# A Minibinder for the TerB Helical Face: Design Review

One aspartate gives this site its character. It lies just past a stretch of target helix rich in arginine and lysine, so a binder here has to offer positive charge in one place and tolerate, or answer, positive charge close by. The target is the tellurite resistance protein TerB from Robiginitomaculaceae, possibly a single domain of it, and the binder is a 71-residue minibinder.

Everything reported here, structures and binding outcomes alike, was computed; nothing was measured.

Target sequence: MPKLTLDDILTPLAITVIIDEKVPDPEMWSFIEQGLGLAELFGIKGLKPKDLKNWYFEHADEMKKKLSSSRKNTYILRVLTRFKEDIEIENVFDAMVAISVSDKEFHIDESELIRSAANIWGFQRPPIKVTKK

Starting binder sequence: MRFKKRKLTKKELKEFKKIYKKFKKKYNLDIDEEVFLRIAQNIIYWIKNGHPIYNPILKDLEKEVKKVLKQ

The predicted pose of the binder on its target:
Amino acid sequence: MPKLTLDDILTPLAITVIIDEKVPDPEMWSFIEQGLGLAELFGIKGLKPKDLKNWYFEHADEMKKKLSSSRKNTYILRVLTRFKEDIEIENVFDAMVAISVSDKEFHIDESELIRSAANIWGFQRPPIKVTKK
Amino acid sequence: MRFKKRKLTKKELKEFKKIYKKFKKKYNLDIDEEVFLRIAQNIIYWIKNGHPIYNPILKDLEKEVKKVLKQ
């Protein structure tokens, strides 16, 4: 099976920023923080905040076009289904949630993207941060 | 917390593979069969728990899964 690329890893995080149509500094910084963590977890090393910021702005127009198209739902499915391993899925989902709540005025349980990810990956509800075994 | 998946019966597996081929063509999906079958298993749990499904492709899948379950 082909390994995940940087594009595969960062795209679900970036569409989380784009879909909320908010680019306040907390969400962009959260994208960078979460993206660096995921890239390292998935074996991509040596990245700096500047690299992810540049990546975002290089790819943002294409992602926005796809999210505005009649094929938005197919695109979202393709982006999310690139992750096959349970550990990968859990970490990507946690990163998307962290980005979504970074401005603290967002109600995560109302996010259609987060709920779609929960449907696809089998999470029981939008995540409440629960550390029970 | 992710749903604990139940095993599919042999009949369910055969029917879900037929649904996969249909959906792959209908929606031009570039998704491995294994990944699709995992999604279908998760949909069984969503049907039983009544949570809303927002993605129209997944809503279509929900209808097909209900037919297989005869529920």

The aspartate is target D86. Its basic neighbours are target R78, R82 and K84, and T81 sits among them. A second target segment supplies N119, I120, W121, G122 and F123, a mostly nonpolar stretch whose backbone is also open to hydrogen bonds. Target N73, T74 and L77 form one edge of the site.

The starting binder met D86 with a salt bridge from R2, while the backbones of M1 and F3 bonded to those of target Q124 and G122. Helix 2 of the binder, including V35, R38, I39, N42 and W46, crossed the middle of the site. Y54 to L58, running from a loop into helix 3, covered target R115, the N73 edge and part of I120.

Each mutant below was built on the parent sequence, meaning the best design up to that point, and was compared with it.

## V35->E

The first mutant changed one helix 2 residue, V35->E, and the swap is predicted to be helpful. In the parent sequence, V35 rested against target T81 and K84. E35 stayed against T81 and formed a salt bridge with target R78. The backbones of Y27 and N28 also gained hydrogen bonds to R71, although D32 lost its salt bridge with K84. The likely reason is charge: an acid suits this basic patch better than a small nonpolar side chain. E35 was carried forward in the new parent sequence.

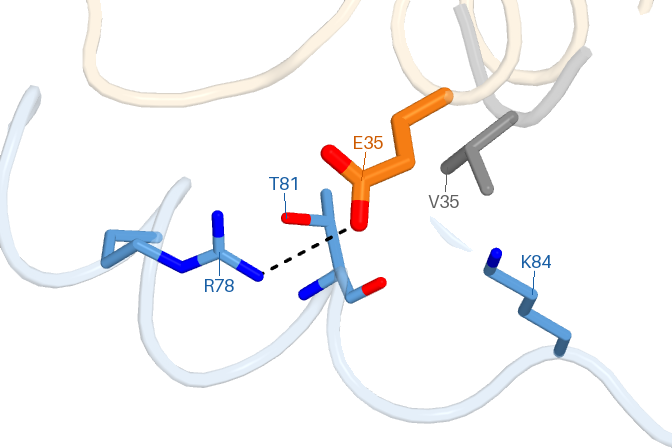
Close-up of V35->E, with the old side chain in gray, the new one in orange and target residues R78, T81 and K84 in blue. These views use one predicted model apiece and draw its polar contacts as dashes; the text goes by what most predictions agree on, which may be fewer bonds.

## Y27->E with P52->N

This mutant paired Y27->E in helix 1 with P52->N in a loop, and predicted binding was weaker. The backbone hydrogen bonds from Y27 to target R71 and T74 gave way to a glancing contact from E27. At the other site, N52 gained a backbone hydrogen bond to target N119, where P52 had made only slight contact. Elsewhere, I39 lost its packing against I120 and W46 its packing against A118. Losing the large aromatic side chain at position 27 may have contributed, but the pair cannot be separated. The parent sequence stayed as it was.

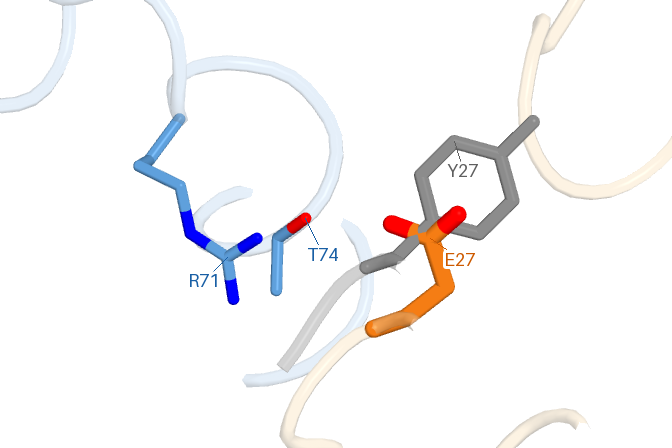
Close-up of Y27->E beside target residues R71 and T74.

## R38->S with N42->D

Two helix 2 residues changed together here, R38->S and N42->D, and the modelled interaction became much weaker. R38 had lain along target K84 despite their like charges. The side chain of N42 had bonded to the backbone of target I120 and rested on G122. With both swaps in place, the model no longer settled on a reliable placement for either residue, so there are no new contacts to interpret. One swap shortened a long side chain and the other put a negative charge in place of a neutral amide; either could have done the damage. Neither was kept.

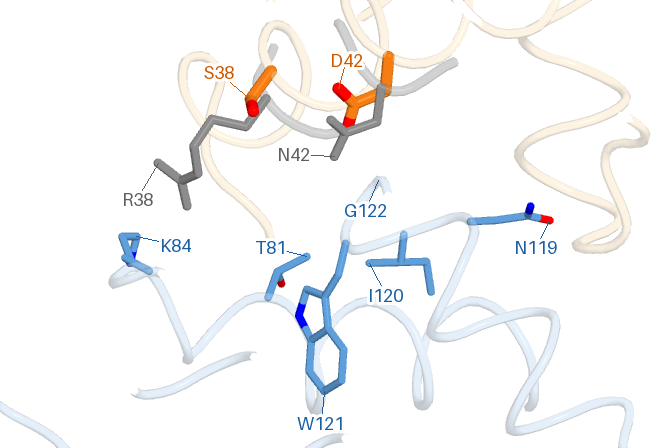
Close-up of R38->S and N42->D, with target residues K84, I120, W121 and G122 among those drawn.

## I53->V

In this mutant the loop residue I53 became valine, and the swap is predicted to be harmless, with no clear change either way. I53 had rested against target N119, and V53 only grazed it. The two side chains are both nonpolar and differ little in size, which probably explains the small effect. The parent sequence kept I53.

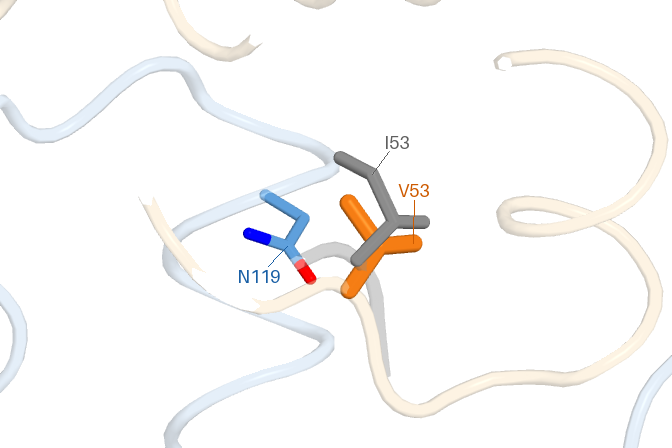
Close-up of I53->V beside target residue N119.

## D30->V

The next mutant carried D30->V, in the loop before helix 2, and scored far below the parent sequence. D30 had sat against target R78 and made a backbone hydrogen bond to it. V30 still touched R78, but that hydrogen bond was gone, along with those from the backbones of Y27 and N28 to R71. I39 also lost its contact with I120. A new salt bridge between E35 and K84 did not make up the difference. A plausible reason is that a nonpolar side chain is a poor neighbour for a charged arginine. D30 was retained.

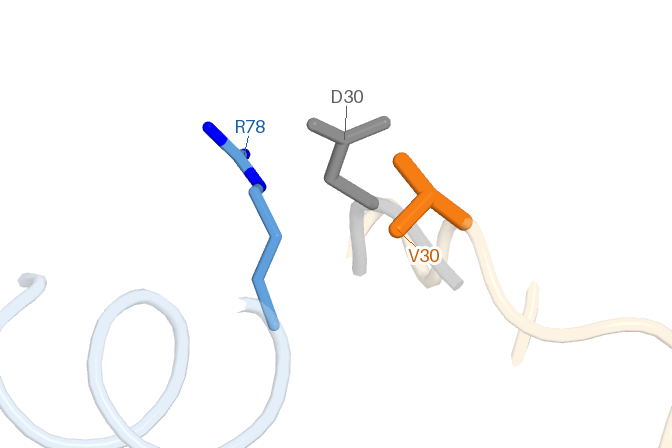
Close-up of D30->V beside target residue R78.

## L58->H

Here the swap was L58->H in helix 3, and it is predicted to be strongly harmful. L58 had packed against target N119 and I120, giving the binder a nonpolar contact at the centre of the site. For H58 the model gave no dependable placement. Histidine is more polar than leucine, so it is probably a weaker partner for I120. The parent sequence kept its leucine.

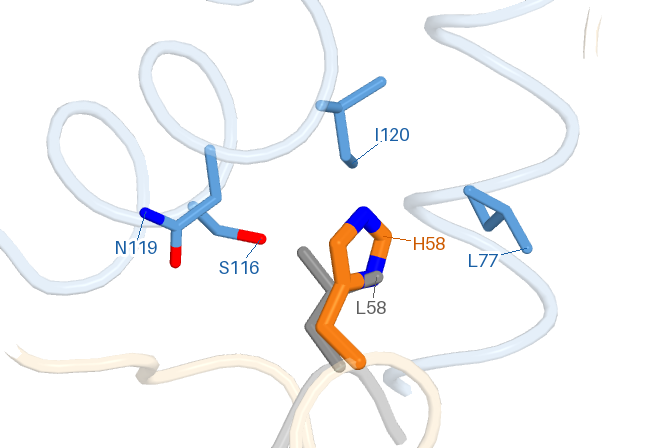
Close-up of L58->H, with target residues L77, S116, N119 and I120.

## F3->W

This mutant exchanged one aromatic residue for another near the start of the chain, F3->W, and scored about level with the parent sequence. The backbone hydrogen bond with target G122 survived, as did packing against G122 and Q124; only the contact with F123 dropped out. Keeping a large aromatic side chain and the same backbone bond probably accounts for the similar result. The swap was not carried forward.

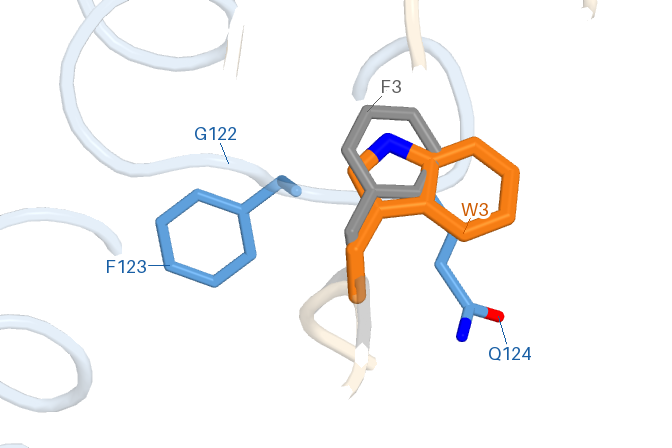
Close-up of F3->W, with target residues G122, F123 and Q124.

## I39->V

With I39->V, a slight trim in the middle of helix 2, predicted binding was stronger. The contacts do not show why. I39 had packed on target T81 and I120, whereas V39 made only light contact with L77, T81 and I120. Elsewhere, the W46 side chain gained a hydrogen bond to the backbone of N119, and N55 lost its packing on N73. The most that can be inferred is that a smaller nonpolar side chain was enough here. V39 joined E35 in the parent sequence.

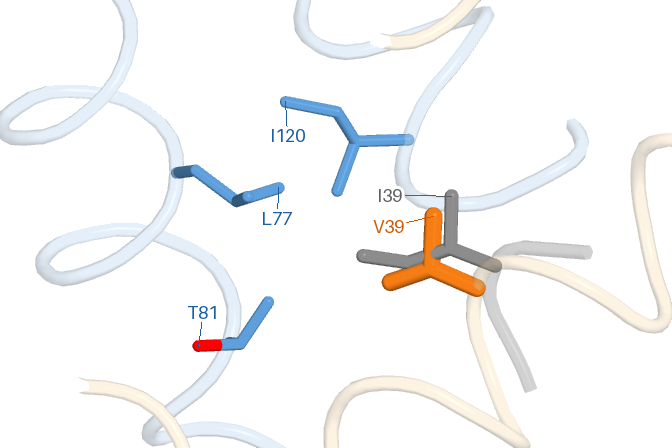
Close-up of I39->V, with target residues L77, T81 and I120.

## W46->F

The mutant with W46->F, further along helix 2, is predicted to bind better than its parent sequence. W46 had packed on target A118, N119 and F123, and its side chain had bonded to the backbone of N119. F46 rested on N119 and G122 without that bond, and the D30 backbone lost its hydrogen bond to R78. On contacts alone this looks like a loss, so they do not explain the gain; a smaller aromatic ring may simply fit this spot more easily. F46 was carried forward with E35 and V39.

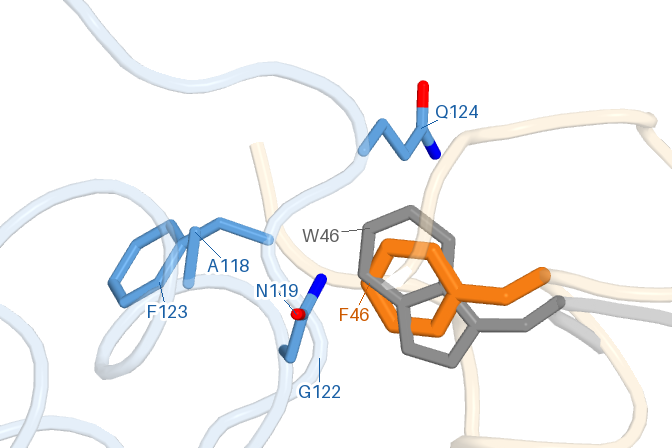
Close-up of W46->F, with target residues A118, N119, G122, F123 and Q124.

## Y27->A with R38->N

This mutant combined Y27->A in helix 1 with R38->N in helix 2, and the pair is predicted to weaken binding. A27 kept the backbone hydrogen bond to target R71, so losing that bond cannot be the explanation. R38 had packed along K84, but N38 found no lasting contact with the target, and V39 lost its packing on I120. Both swaps removed side-chain bulk, which may be what mattered, though their separate shares are unknown. The parent sequence was unchanged.

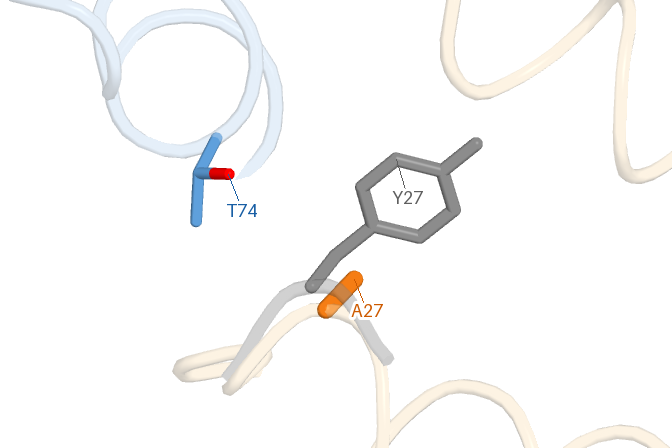
Close-up of Y27->A beside target residue T74.

## K5->Y with E35->F

Two charged residues became aromatic in this mutant, K5->Y in a loop and E35->F in helix 2, and it scored far below the parent sequence. K5 had formed a salt bridge with target D86, while Y5 only skimmed W121. E35 had paired with both R78 and R82 and rested on T81. F35 packed against T81, K84 and I120 instead, and the R38 side chain gained a hydrogen bond to the backbone of K84. The added packing did not compensate, probably because charge pairing was lost at both positions. Which swap cost more is unresolved, and neither was kept.

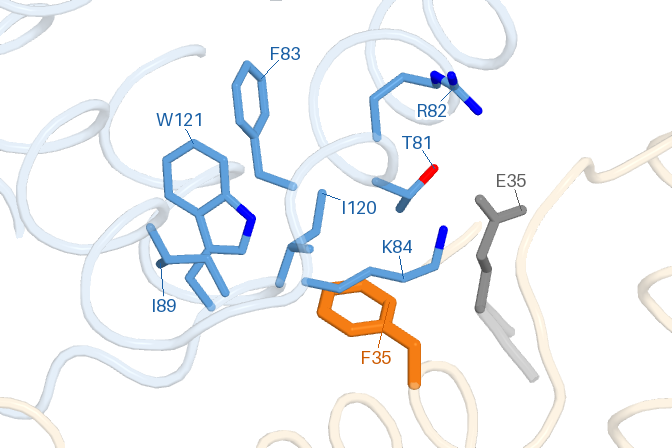
Close-up of E35->F, with target residues T81, R82, K84 and I120 among those drawn.

## K48->L

The swap K48->L, in helix 2, is predicted to be harmless, leaving the score essentially where it was. Neither the lysine nor the leucine made a lasting contact with the target. A residue that does not reach the partner would be expected to have little direct effect on binding. K48 remained in the parent sequence.

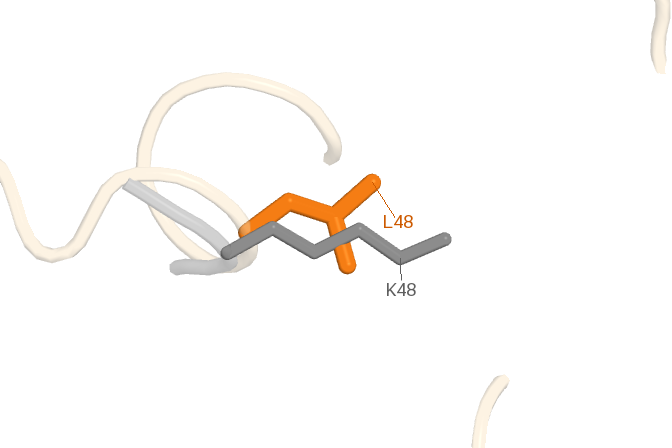
Close-up of K48->L, where no target residue is close enough to be drawn.

## D30->S

This mutant returned to the loop before helix 2 with D30->S, and the modelled interaction was about as strong as before. D30 had packed on target R78 and formed a salt bridge with it; S30 had only slight contact with R78 and T74. R2 gained packing on D86, and the N42 side chain gained a hydrogen bond to the backbone of W121. Serine is uncharged but still polar, which may explain why it was tolerated beside R78 when valine was not. D30 stayed in the parent sequence.

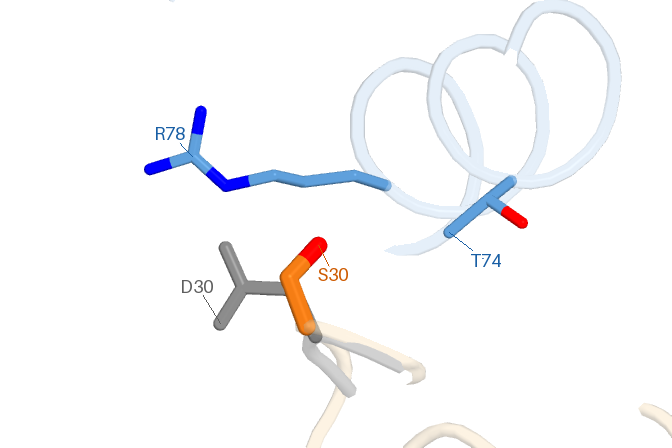
Close-up of D30->S, with target residues T74 and R78.

## R38->K

Here R38->K swapped one basic residue for another in helix 2, with no clear change in predicted binding. R38 had packed on target K84, and K38 touched it only lightly. Lysine is also long and positively charged, so the character of the position was largely preserved, which probably kept the effect small. The arginine was retained.

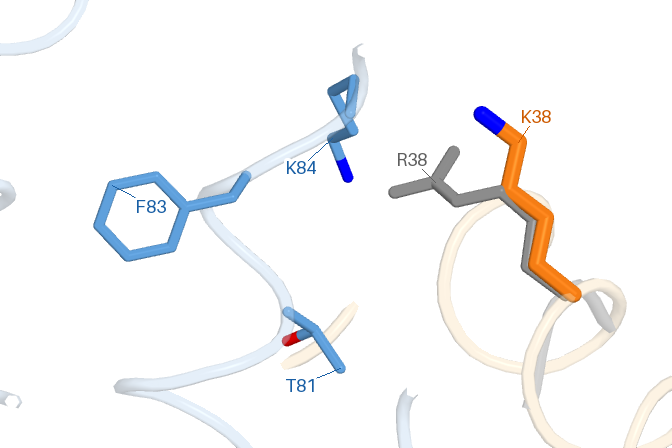
Close-up of R38->K, with target residues T81, F83 and K84.

## M1->Q with N28->G

This mutant changed two loop residues, M1->Q and N28->G, and came out level with the parent sequence. Q1 kept the backbone-to-backbone hydrogen bond with target Q124. G28 kept its backbone hydrogen bond to R71 but lost the packing there, and the Y27 backbone gained a bond to T74. Contacts made through the backbone depend less on side-chain identity, a likely reason the pair was tolerated. Neither swap was carried forward.

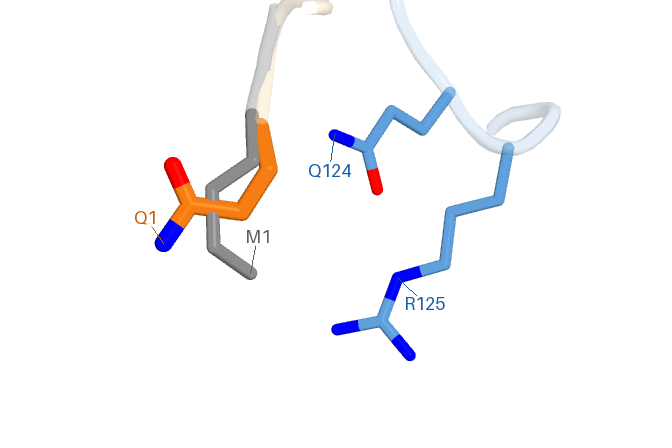
Close-up of M1->Q, with target residues Q124 and R125.

## E34->F

With E34->F in helix 2, predicted binding held steady. E34 had only brushed target K84, while F34 packed against it. E35 gained a salt bridge with K84, the R38 side chain a hydrogen bond to the K84 backbone, and I53 packing on N119; V39 lost its contact with I120. The new contacts brought no predicted benefit, and nothing in the modelled interface says why. E34 stayed in place.

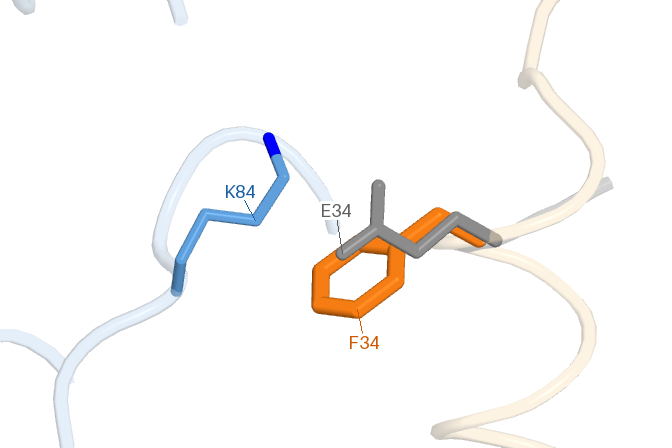
Close-up of E34->F beside target residue K84.

## R2->K with Y54->L

The swaps here were R2->K near the start of the chain and Y54->L in the loop before helix 3, and together they are predicted to be harmful. K2 kept the salt bridge with target D86 and the side-chain hydrogen bond to the W121 backbone, but lost packing on I89 and G122. L54 still rested on R115, but the backbone hydrogen bond to N119 was gone. I53 gained packing on N119. The reduced contact at both positions is a reasonable explanation, though the two effects cannot be divided. R2 and Y54 were both kept.

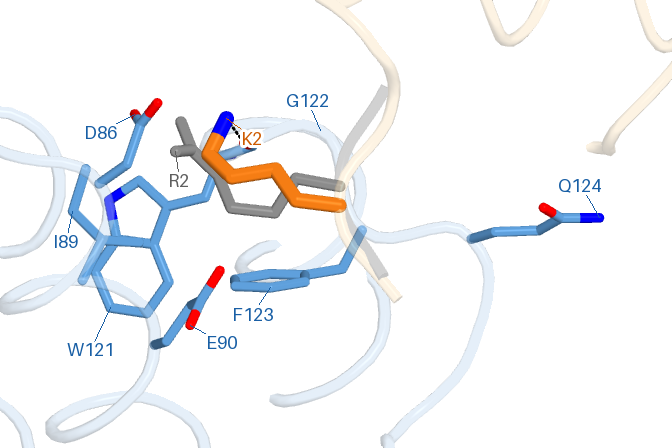
Close-up of R2->K, with target residues D86, I89, W121, G122 and F123 among those drawn.

## K7->P with I53->V

This mutant joined K7->P, in the loop near the start of the chain, to I53->V, and it scored above the parent sequence. Position 7 made no lasting contact with the target before or after. V53, like I53, only grazed N119, and P56 lost its packing on N73. The contacts therefore do not explain the gain. I53->V had made no clear difference on an earlier parent sequence, which points tentatively towards K7->P, perhaps because proline makes a loop more rigid. That earlier background was different, however, so the credit stays with the pair. Both swaps were carried forward.

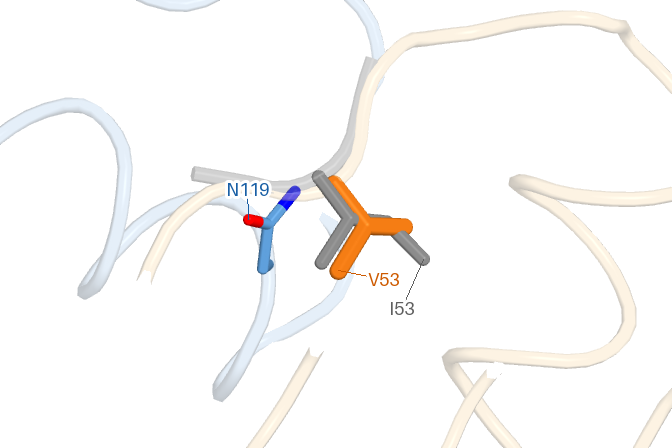
Close-up of I53->V beside target residue N119.

## The best design

The last mutant was the best overall. It carries K7->P, V35->E, I39->V, W46->F and I53->V, and its predicted binding is far stronger than that of the starting design.

Final binder sequence: MRFKKRPLTKKELKEFKKIYKKFKKKYNLDIDEEEFLRVAQNIIYFIKNGHPVYNPILKDLEKEVKKVLKQ

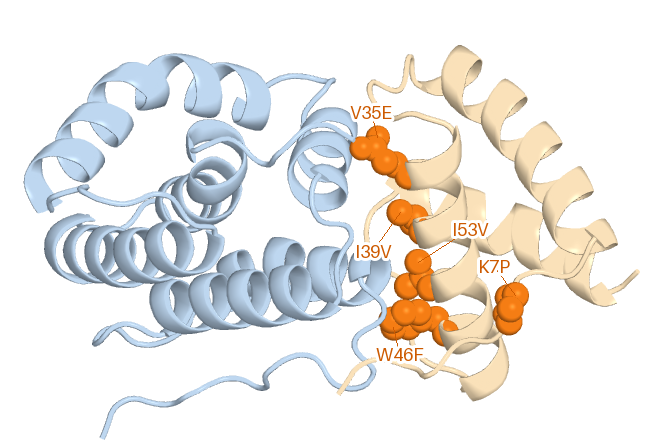
The whole final complex, with the target in pale blue, the binder in pale orange and the side chains that differ from the start shown as orange spheres.

## What this target wants from a binder

The predictions favor a binder that matches charge at the rim and stays nonpolar over I120. Near target D86 they favor a basic residue at position 2. Arginine holds the salt bridge and also covers I89, G122 and F123; lysine kept the bridge but appeared only in a weaker pair. K5 may add a second positive charge there, though its loss was tested only alongside that of E35.

Facing target R78 and R82, position 35 is best filled by glutamate. It improved on valine, and the mutant with phenylalanine fell far behind, although K5 changed too. Position 30, also beside R78, should stay polar: aspartate and serine scored alike, while valine was strongly harmful. At position 38, next to K84, a long basic side chain is the safer choice. Arginine and lysine were equivalent, and the mutants with serine or asparagine did worse, each with a second swap that may share the blame.

Over I120, the clearest single lesson is to keep L58 and avoid histidine there. Valine suits position 39 better than isoleucine, and phenylalanine suits position 46 better than tryptophan, so more bulk is not automatically better. N42 is worth keeping for its side-chain bond to the I120 backbone, but the case against aspartate comes only from a pair.

At the edges, Y27 is best left alone, since both mutants that replaced it were weaker, again with companion swaps. Y54 deserves the same caution. Position 3 accepts either phenylalanine or tryptophan, and M1 and N28 tolerated change together, consistent with contacts made largely through the backbone. Positions 34 and 48 showed little sensitivity to the swaps tried.

Counting contacts would have been a poor guide here. Some helpful swaps made fewer contacts than the residues they replaced, and some added contacts brought no predicted gain. For the next design, the predictions favor keeping the charge pairs and the L58 contact first, then testing modest changes in size around them, one position at a time.